# Designing a minibinder for a Verrucomicrobiales PNPLA domain-containing protein

The target is a PNPLA domain-containing protein from Verrucomicrobiales, possibly just one domain of it.

Target sequence: MKNPPRIAISLGASFMGYATHAGFMARLHALGVRPVAVAGSSAGAITAGLYAAGLETDAIRQAVLSPRLYLSFASRTKWVWHQFVEVFRHLHPGFLNPIGAIGHFESLVGRRGIESLTQPRLMIAMSDLSRHETLFATQGPLARAMAASCCVPMLFSPLEFDGRHCTDGGVAHELPVDPWLADAGIDHLILHRITQPAGKPPLLLPGKLAATIAASHEFMGRQILADRMTLARLHGKKISVATTTHPRPSPLFPGRLKSGYALGEATAQQLFDEELAALL

The site combines two stretches of the target, roughly L65 to L91 and P251 to K258. Both mix nonpolar side chains with positively charged ones. The 94-residue binder meets them with its second and third helices and the loop between.

Starting binder: MSDEERDRRRRRRMRRRAKTALRILKAILKALIKKANGSDPELTDEMKQNIELIDMLLEVLDENGDNEDDINAILVMIVMLARDVAGKIKEVFR

A model of the two together, with the target as the first chain:
Amino acid sequence: MKNPPRIAISLGASFMGYATHAGFMARLHALGVRPVAVAGSSAGAITAGLYAAGLETDAIRQAVLSPRLYLSFASRTKWVWHQFVEVFRHLHPGFLNPIGAIGHFESLVGRRGIESLTQPRLMIAMSDLSRHETLFATQGPLARAMAASCCVPMLFSPLEFDGRHCTDGGVAHELPVDPWLADAGIDHLILHRITQPAGKPPLLLPGKLAATIAASHEFMGRQILADRMTLARLHGKKISVATTTHPRPSPLFPGRLKSGYALGEATAQQLFDEELAALL
Amino acid sequence: MSDEERDRRRRRRMRRRAKTALRILKAILKALIKKANGSDPELTDEMKQNIELIDMLLEVLDENGDNEDDINAILVMIVMLARDVAGKIKEVFR
């Protein structure tokens, strides 16, 4: 008897890309793909968490298209703005306090631990810059891990998780896979990567210096991904990379969440038709 | 008046001010779209998405009344939006 491959899906870091990942996952789920494990960094962690927690496809769609999701990352920010109109000139790195997102995610997934999720299992990546370590979280409060993985440096304050001050998982691991490399229960890695159209700046921060820093970070991230793909092949894992390209979502442009969702669905359909239909 | 009643009145005032700011920004954006008169479709699309955001934020304020967490988040969005609109004014009047 030949069983279908045991699939693990990693959802990549991309600013506000959670709706695009949700479309990708929704289409694969509707096509009958049932991963044994899912993982995410940053926006990928949001969608991976919602999916692994067992939310229905429509509930996930409503959550990722709602402005309440991105508003929750600013809801507990202490402002000095009722003091001056000049707050525009003095915005500082880390000025947003993401703690409100924990409560929002708890309203969606409850107070459960990551370890309670088994079909699929869940892994959320986050970065401890002070210790130069990536945490691949498989235990602990789910909602907190989802929020902590999204704490983009320079924009959000780090969030405490497991005794660490954690930042965005995408700092080193756009597409987290490392704990899966030696896992005999996983045959096939599917990586959903979100990229921007050619010629678009990848940055949240203005200026040519910020653009140079972002380009350097993107270059290093691509090298890290290439190395992980090589390591996966050396461990005998099949790897499929599905890439969705669309303009970077923004709180200022909510329509890009909805269009991203549709593009993610299209990417999943193409991946399924090209690589999965004959195997499942 | 108790401290709780004073806080509730403060939150109501902040909510009203947030709604007023959003409505002013929406009016400015509508005027900018008319001024541009289709000359820059990408800029016009961005302004229309800004208007969609404003409508969504106004709905959040209507649904939750004086919820301080929502008011704080929306005030952050108003600052970001105001800076974006200021840039769009410069682009339209070039």

Every judgment of binding here, like every structure, comes from computation rather than measurement. Each mutant is made from, and compared with, the baseline: the best design so far. All mutations are in the binder, and target residues are marked as such.

## D69→P

Does D69→P improve predicted binding over the starting design? Yes, it does. In the loop, D69 lies against target S75 and R76 and forms a salt bridge with the latter. Proline gives these up and only grazes target R68. Binder D70 also loses its salt bridge to target R68, but binder E52 gains one to target K258, and binder V79 reaches target F84. Proline restricts the backbone, so it may settle the loop in a more useful shape. This mutant becomes the baseline.

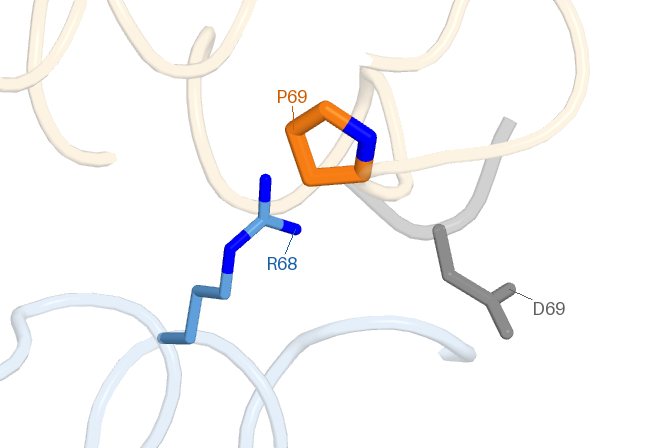
D69→P near target R68, with the old binder laid onto the new pose; in close-ups the old side chain is gray, the new one orange and target residues blue. These views use one predicted model apiece and draw its polar contacts as dashes; the discussion ignores those that don't recur across predictions.

## M77→L

Would you expect M77→L to loosen the binder's hold? No, the predicted hold is much tighter. On helix 3, methionine touches target Y70, L71 and P251. Leucine keeps the first two, while binder P69 comes to rest on target L71. A less flexible, branched side chain may suit this nonpolar patch better, though the contacts hardly explain so large a gain. L77 joins P69 in the baseline.

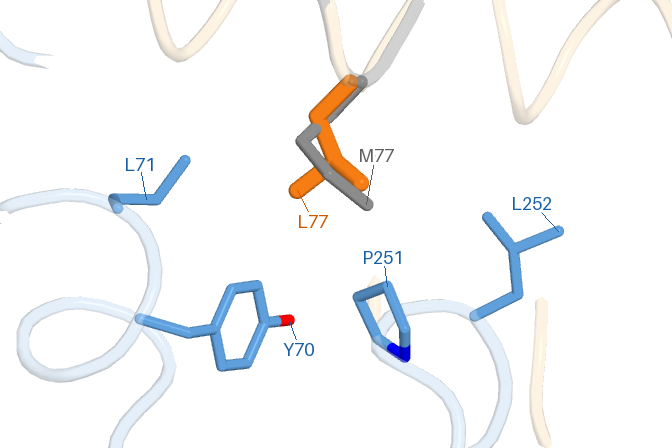
M77→L with target Y70, L71, P251 and L252.

## M56→T

Is modelled binding tighter, looser or the same with M56→T? Looser. From helix 2, M56 spans target P67 and P254, one from each stretch of the site. Threonine reaches only P67, the pose shifts, and the salt bridge from binder E52 to target K258 disappears. A long nonpolar side chain seems useful for bridging the two prolines, and M56 stays.

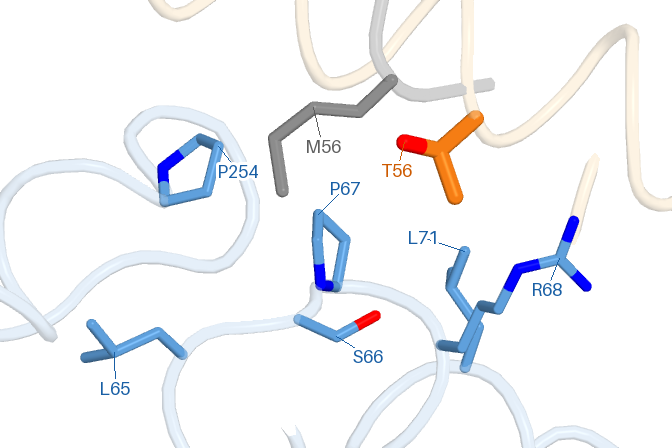
M56→T with target residues including P67, R68, L71 and P254.

## L57→Y

Is L57→Y a help, a hindrance or neither for predicted binding? A major hindrance. L57, on helix 2, rests against target P67. With tyrosine, no reliable binding arrangement emerges, so there are no new contacts to inspect. The larger ring may simply not fit. L57 is kept.

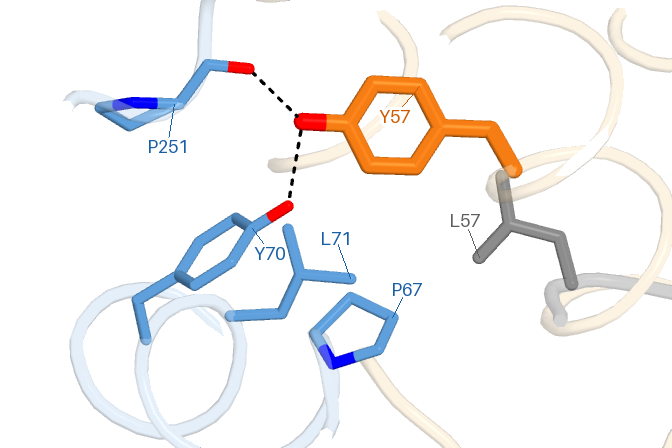
L57→Y with target P67, Y70, L71 and P251.

## L53→D/P69→S

Should L53→D/P69→S bind better or worse than the baseline? Far worse, according to the prediction. Binder L53 sits against target L252 and P254, and binder P69 against target L71; the mutant cannot be placed with confidence. A charge in a nonpolar patch and a more flexible loop could both be costly, but their effects cannot be separated. Neither mutation is kept.

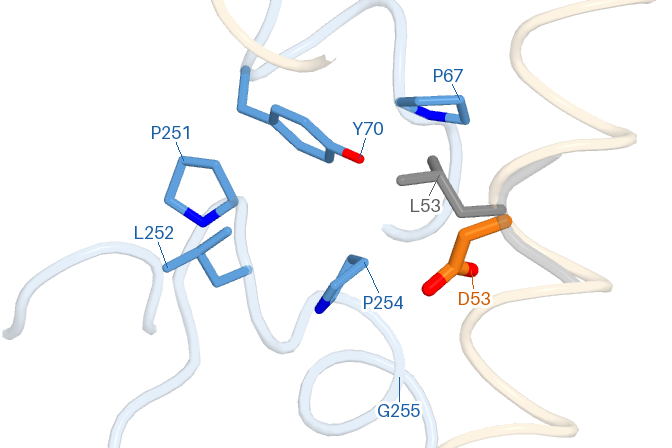
L53→D with target residues including P251, L252 and P254.

## E46→Q/L53→S

Does E46→Q/L53→S improve computed binding? No, it declines. At the start of the helix 2 contact surface, Q46 still touches target F253 but lacks glutamate's salt bridge to target R256. S53 stays against target L252 and P254 and adds a hydrogen bond to the backbone of target P251. That bond apparently does not repay the lost charge, the smaller nonpolar surface, or both. The baseline stands.

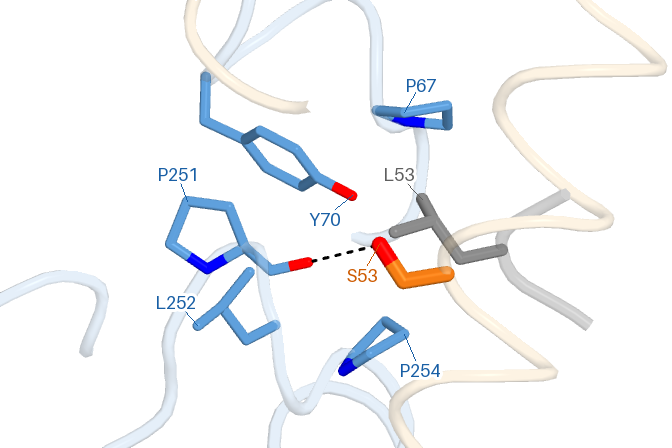
L53→S with target P67, Y70, P251, L252 and P254.

## V60→L/V76→I

Would you expect V60→L/V76→I to loosen the hold? No, it is predicted to tighten it. On helix 2, L60 lies against target R68, as valine does. On helix 3, position 76 trades a slight touch on target V80 for one on target V87. The clearer gains are nearby: binder V79 meets target V87 and F88, and binder A73 regains target L71. The slightly larger side chains may seat the helices better, though neither can be credited alone. Both enter the baseline.

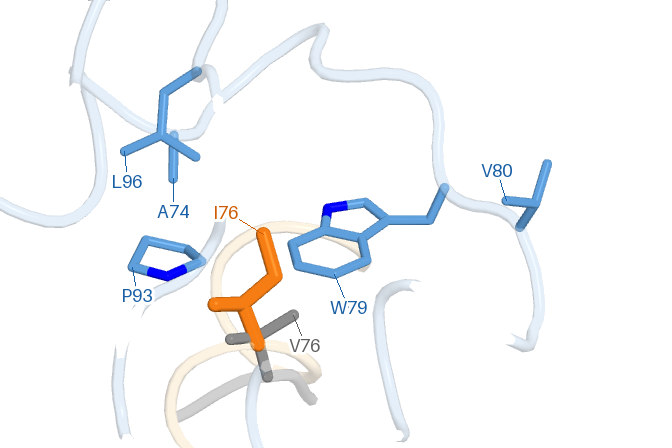
V76→I with target A74, W79, V80, P93 and L96.

## L60→I

Tighter, looser or the same with L60→I? About the same, as modelled. Either side chain lies against target R68, so this spot seems to accept both shapes. Binder V79 loses target V87 and F88, and binder R83 loses target L91, without an evident cost. L60 remains.

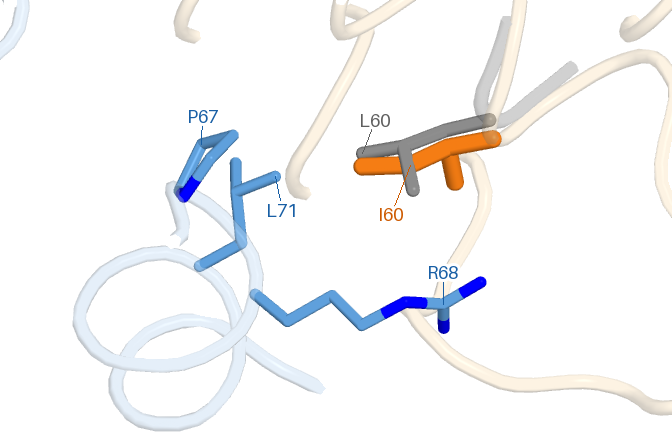
L60→I with target P67, R68 and L71.

## D70→F

Does D70→F help or hinder? It greatly hinders predicted binding. Loop residue D70 touches target S75, whereas phenylalanine lies on target L71. The backbone hydrogen bond from binder N67 to target R68 is lost, as is the packing of binder E52 on target P254. The ring may gain its nonpolar contact by disturbing the loop. D70 stays.

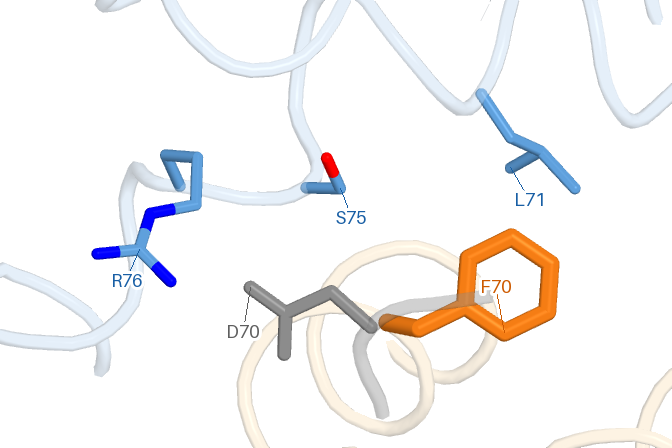
D70→F with target L71, S75 and R76.

## N50→M

Is N50→M expected to bind better or worse than the baseline? Worse. From helix 2, N50 hydrogen-bonds to the backbone of target L252. Methionine cannot make that bond and leans on target F253 instead, while binder I74 loses target L71. An exposed stretch of target backbone probably benefits more from a polar partner than from extra packing nearby. N50 is retained.

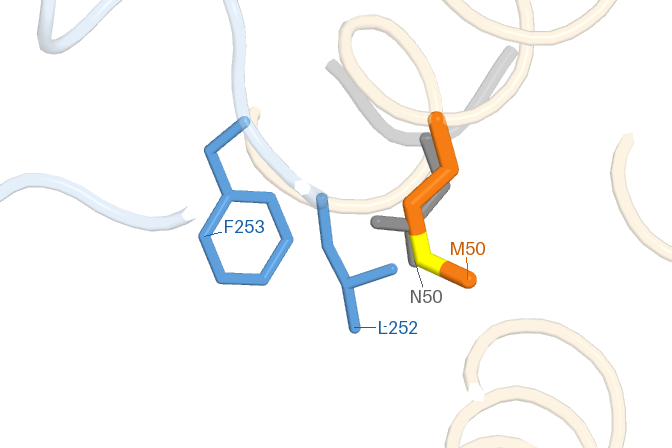
N50→M with target L252 and F253.

## N64→D

Does N64→D improve predicted binding? No, it is on a par. Neither side chain at this loop position makes a lasting contact with the target, which probably explains why the added charge matters little. The baseline keeps N64.

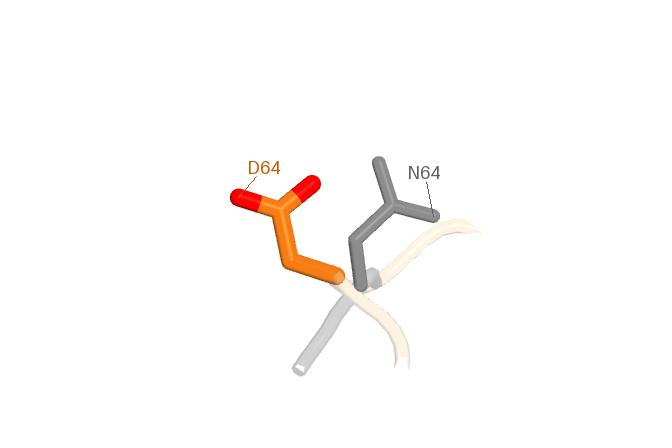
N64→D, with no target residue close enough to draw.

## N50→D/E63→Q

Would you expect N50→D/E63→Q to loosen the hold? Yes, the computed hold is far looser, and no dependable pose is found. In the baseline, N50 bonds to the backbone of target L252, and loop residue E63 forms a salt bridge with target R68. Aspartate lacks asparagine's hydrogen-bond donor and glutamine lacks glutamate's charge, so either or both could be responsible. Both are dropped.

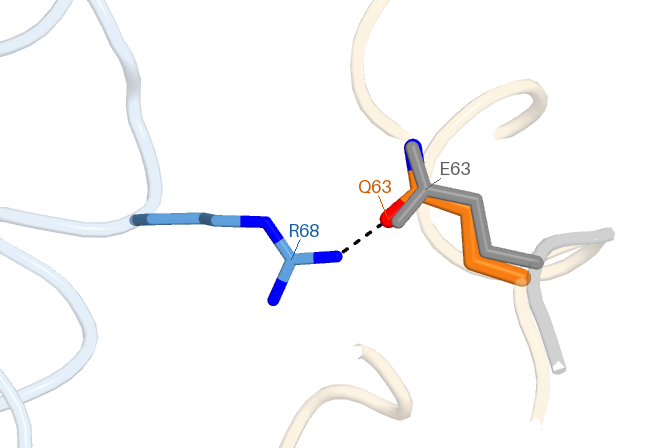
E63→Q with target R68.

## N67→F/I74→A

Is predicted binding tighter, looser or the same with N67→F/I74→A? Much looser. Loop residue N67 makes a backbone hydrogen bond to target R68, and I74 on helix 3 rests on target L71. Neither replacement keeps a steady contact, and binder L77 loses target Y70. Binder P69 now meets target S75 and R76, suggesting a rearranged loop. This pair alone cannot show which mutation matters more, and neither is kept.

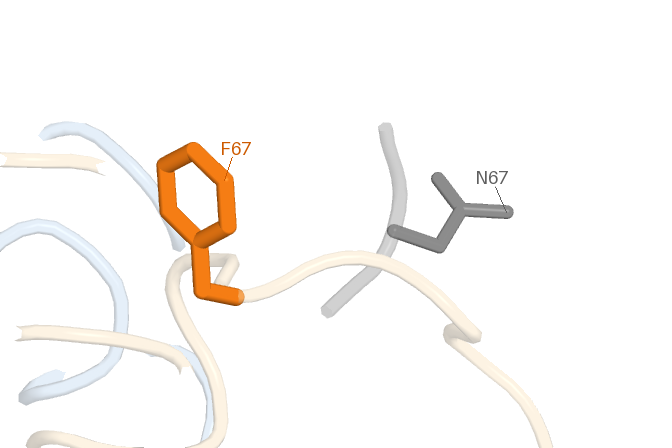
N67→F, with the old binder laid onto the new pose and no target residue close enough to draw.

## A73→V

Is A73→V a help, a hindrance or neither? A large hindrance in the prediction. On helix 3, valine touches target L71 and A74 just as alanine does, but its neighbors lose contacts: binder N67 with target R68, binder I74 with target L71, and binder L77 with target Y70. Two extra methyl groups may be enough to prop the surfaces apart. A73 stays.

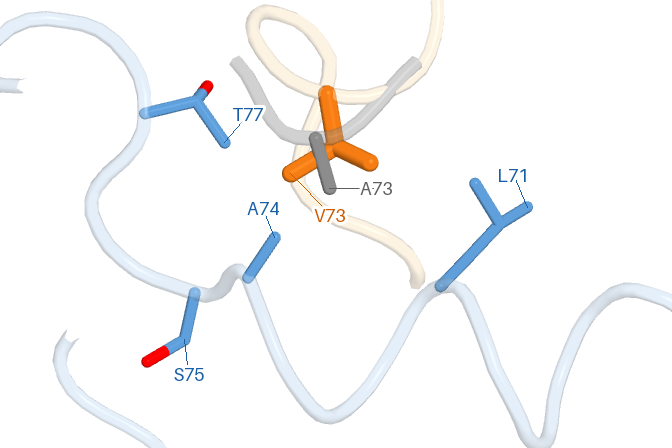
A73→V with target L71, A74, S75 and T77.

## R83→Q/K88→W

Should R83→Q/K88→W bind better or worse? Predicted binding drops sharply. Late in helix 3, R83 lies against target L91, a contact glutamine does not keep. W88 presses on target F253, which lysine only brushes, but binder V79 loses target V87 and F88, and binder D84 loses target L252. Similar losses at V79 and R83 cost little with L60→I, so these contacts do not fully explain the drop. The baseline is unchanged.

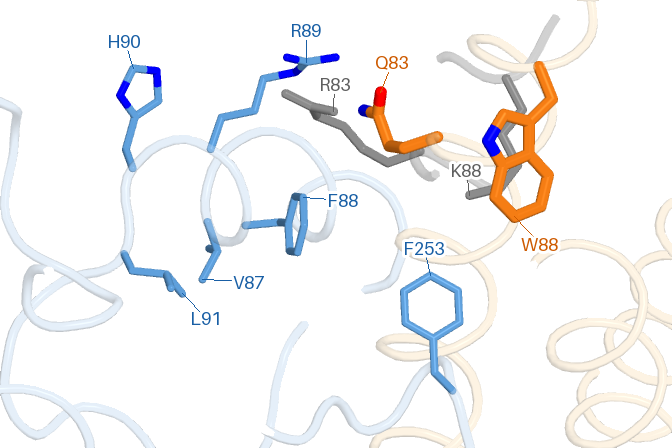
R83→Q/K88→W with target residues including V87, F88, L91 and F253.

## I74→A

Does I74→A on its own improve modelled binding? No, it declines steeply. Isoleucine reaches target L71 from helix 3, alanine makes no steady contact, and no other contacts change. This points to the nonpolar bulk of I74 itself, and shows that its removal could account for the N67→F/I74→A result. I74 is kept.

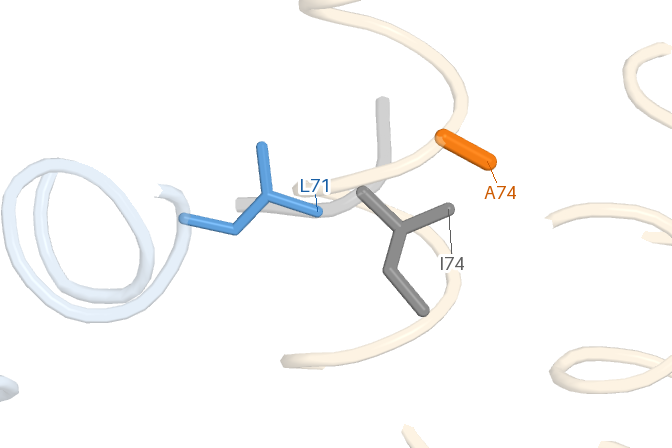
I74→A with target L71.

## The best design

The best design carries V60→L/D69→P/V76→I/M77→L. It has a confidently modelled interface and is predicted to bind far better than the start.

Final binder: MSDEERDRRRRRRMRRRAKTALRILKAILKALIKKANGSDPELTDEMKQNIELIDMLLELLDENGDNEPDINAILILIVMLARDVAGKIKEVFR

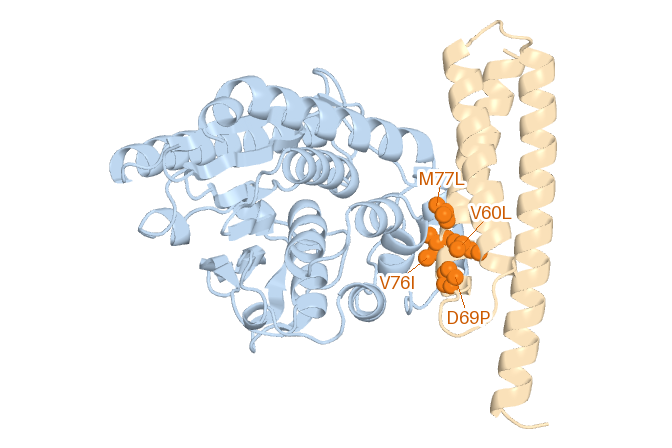
The final complex, with the target pale blue, the binder pale orange and side chains that differ from the start as orange spheres.

## What this target wants

The predictions favor a closely fitted nonpolar center. Around target L71, the binder does best with small A73, bulkier I74, leucine at 77 and proline in the loop at 69. Binder L53 and M56 cover target L252, P254 and P67, while binder V79 meets target F84, V87 and F88. Position 60 accepts leucine or isoleucine.

Around that center, the favored design places binder N50 against the backbone of target L252 and pairs binder E46, E52 and E63 with target R256, K258 and R68. These salt bridges are not tested singly, and losing one can be worthwhile, as D69→P shows.

The predictions argue against extra bulk at binder positions 57, 70 and 73, shorter side chains at 56 and 74, and methionine at 50. Polar residues at 53 and tryptophan at 88 also look unfavorable, although they appear only alongside other mutations.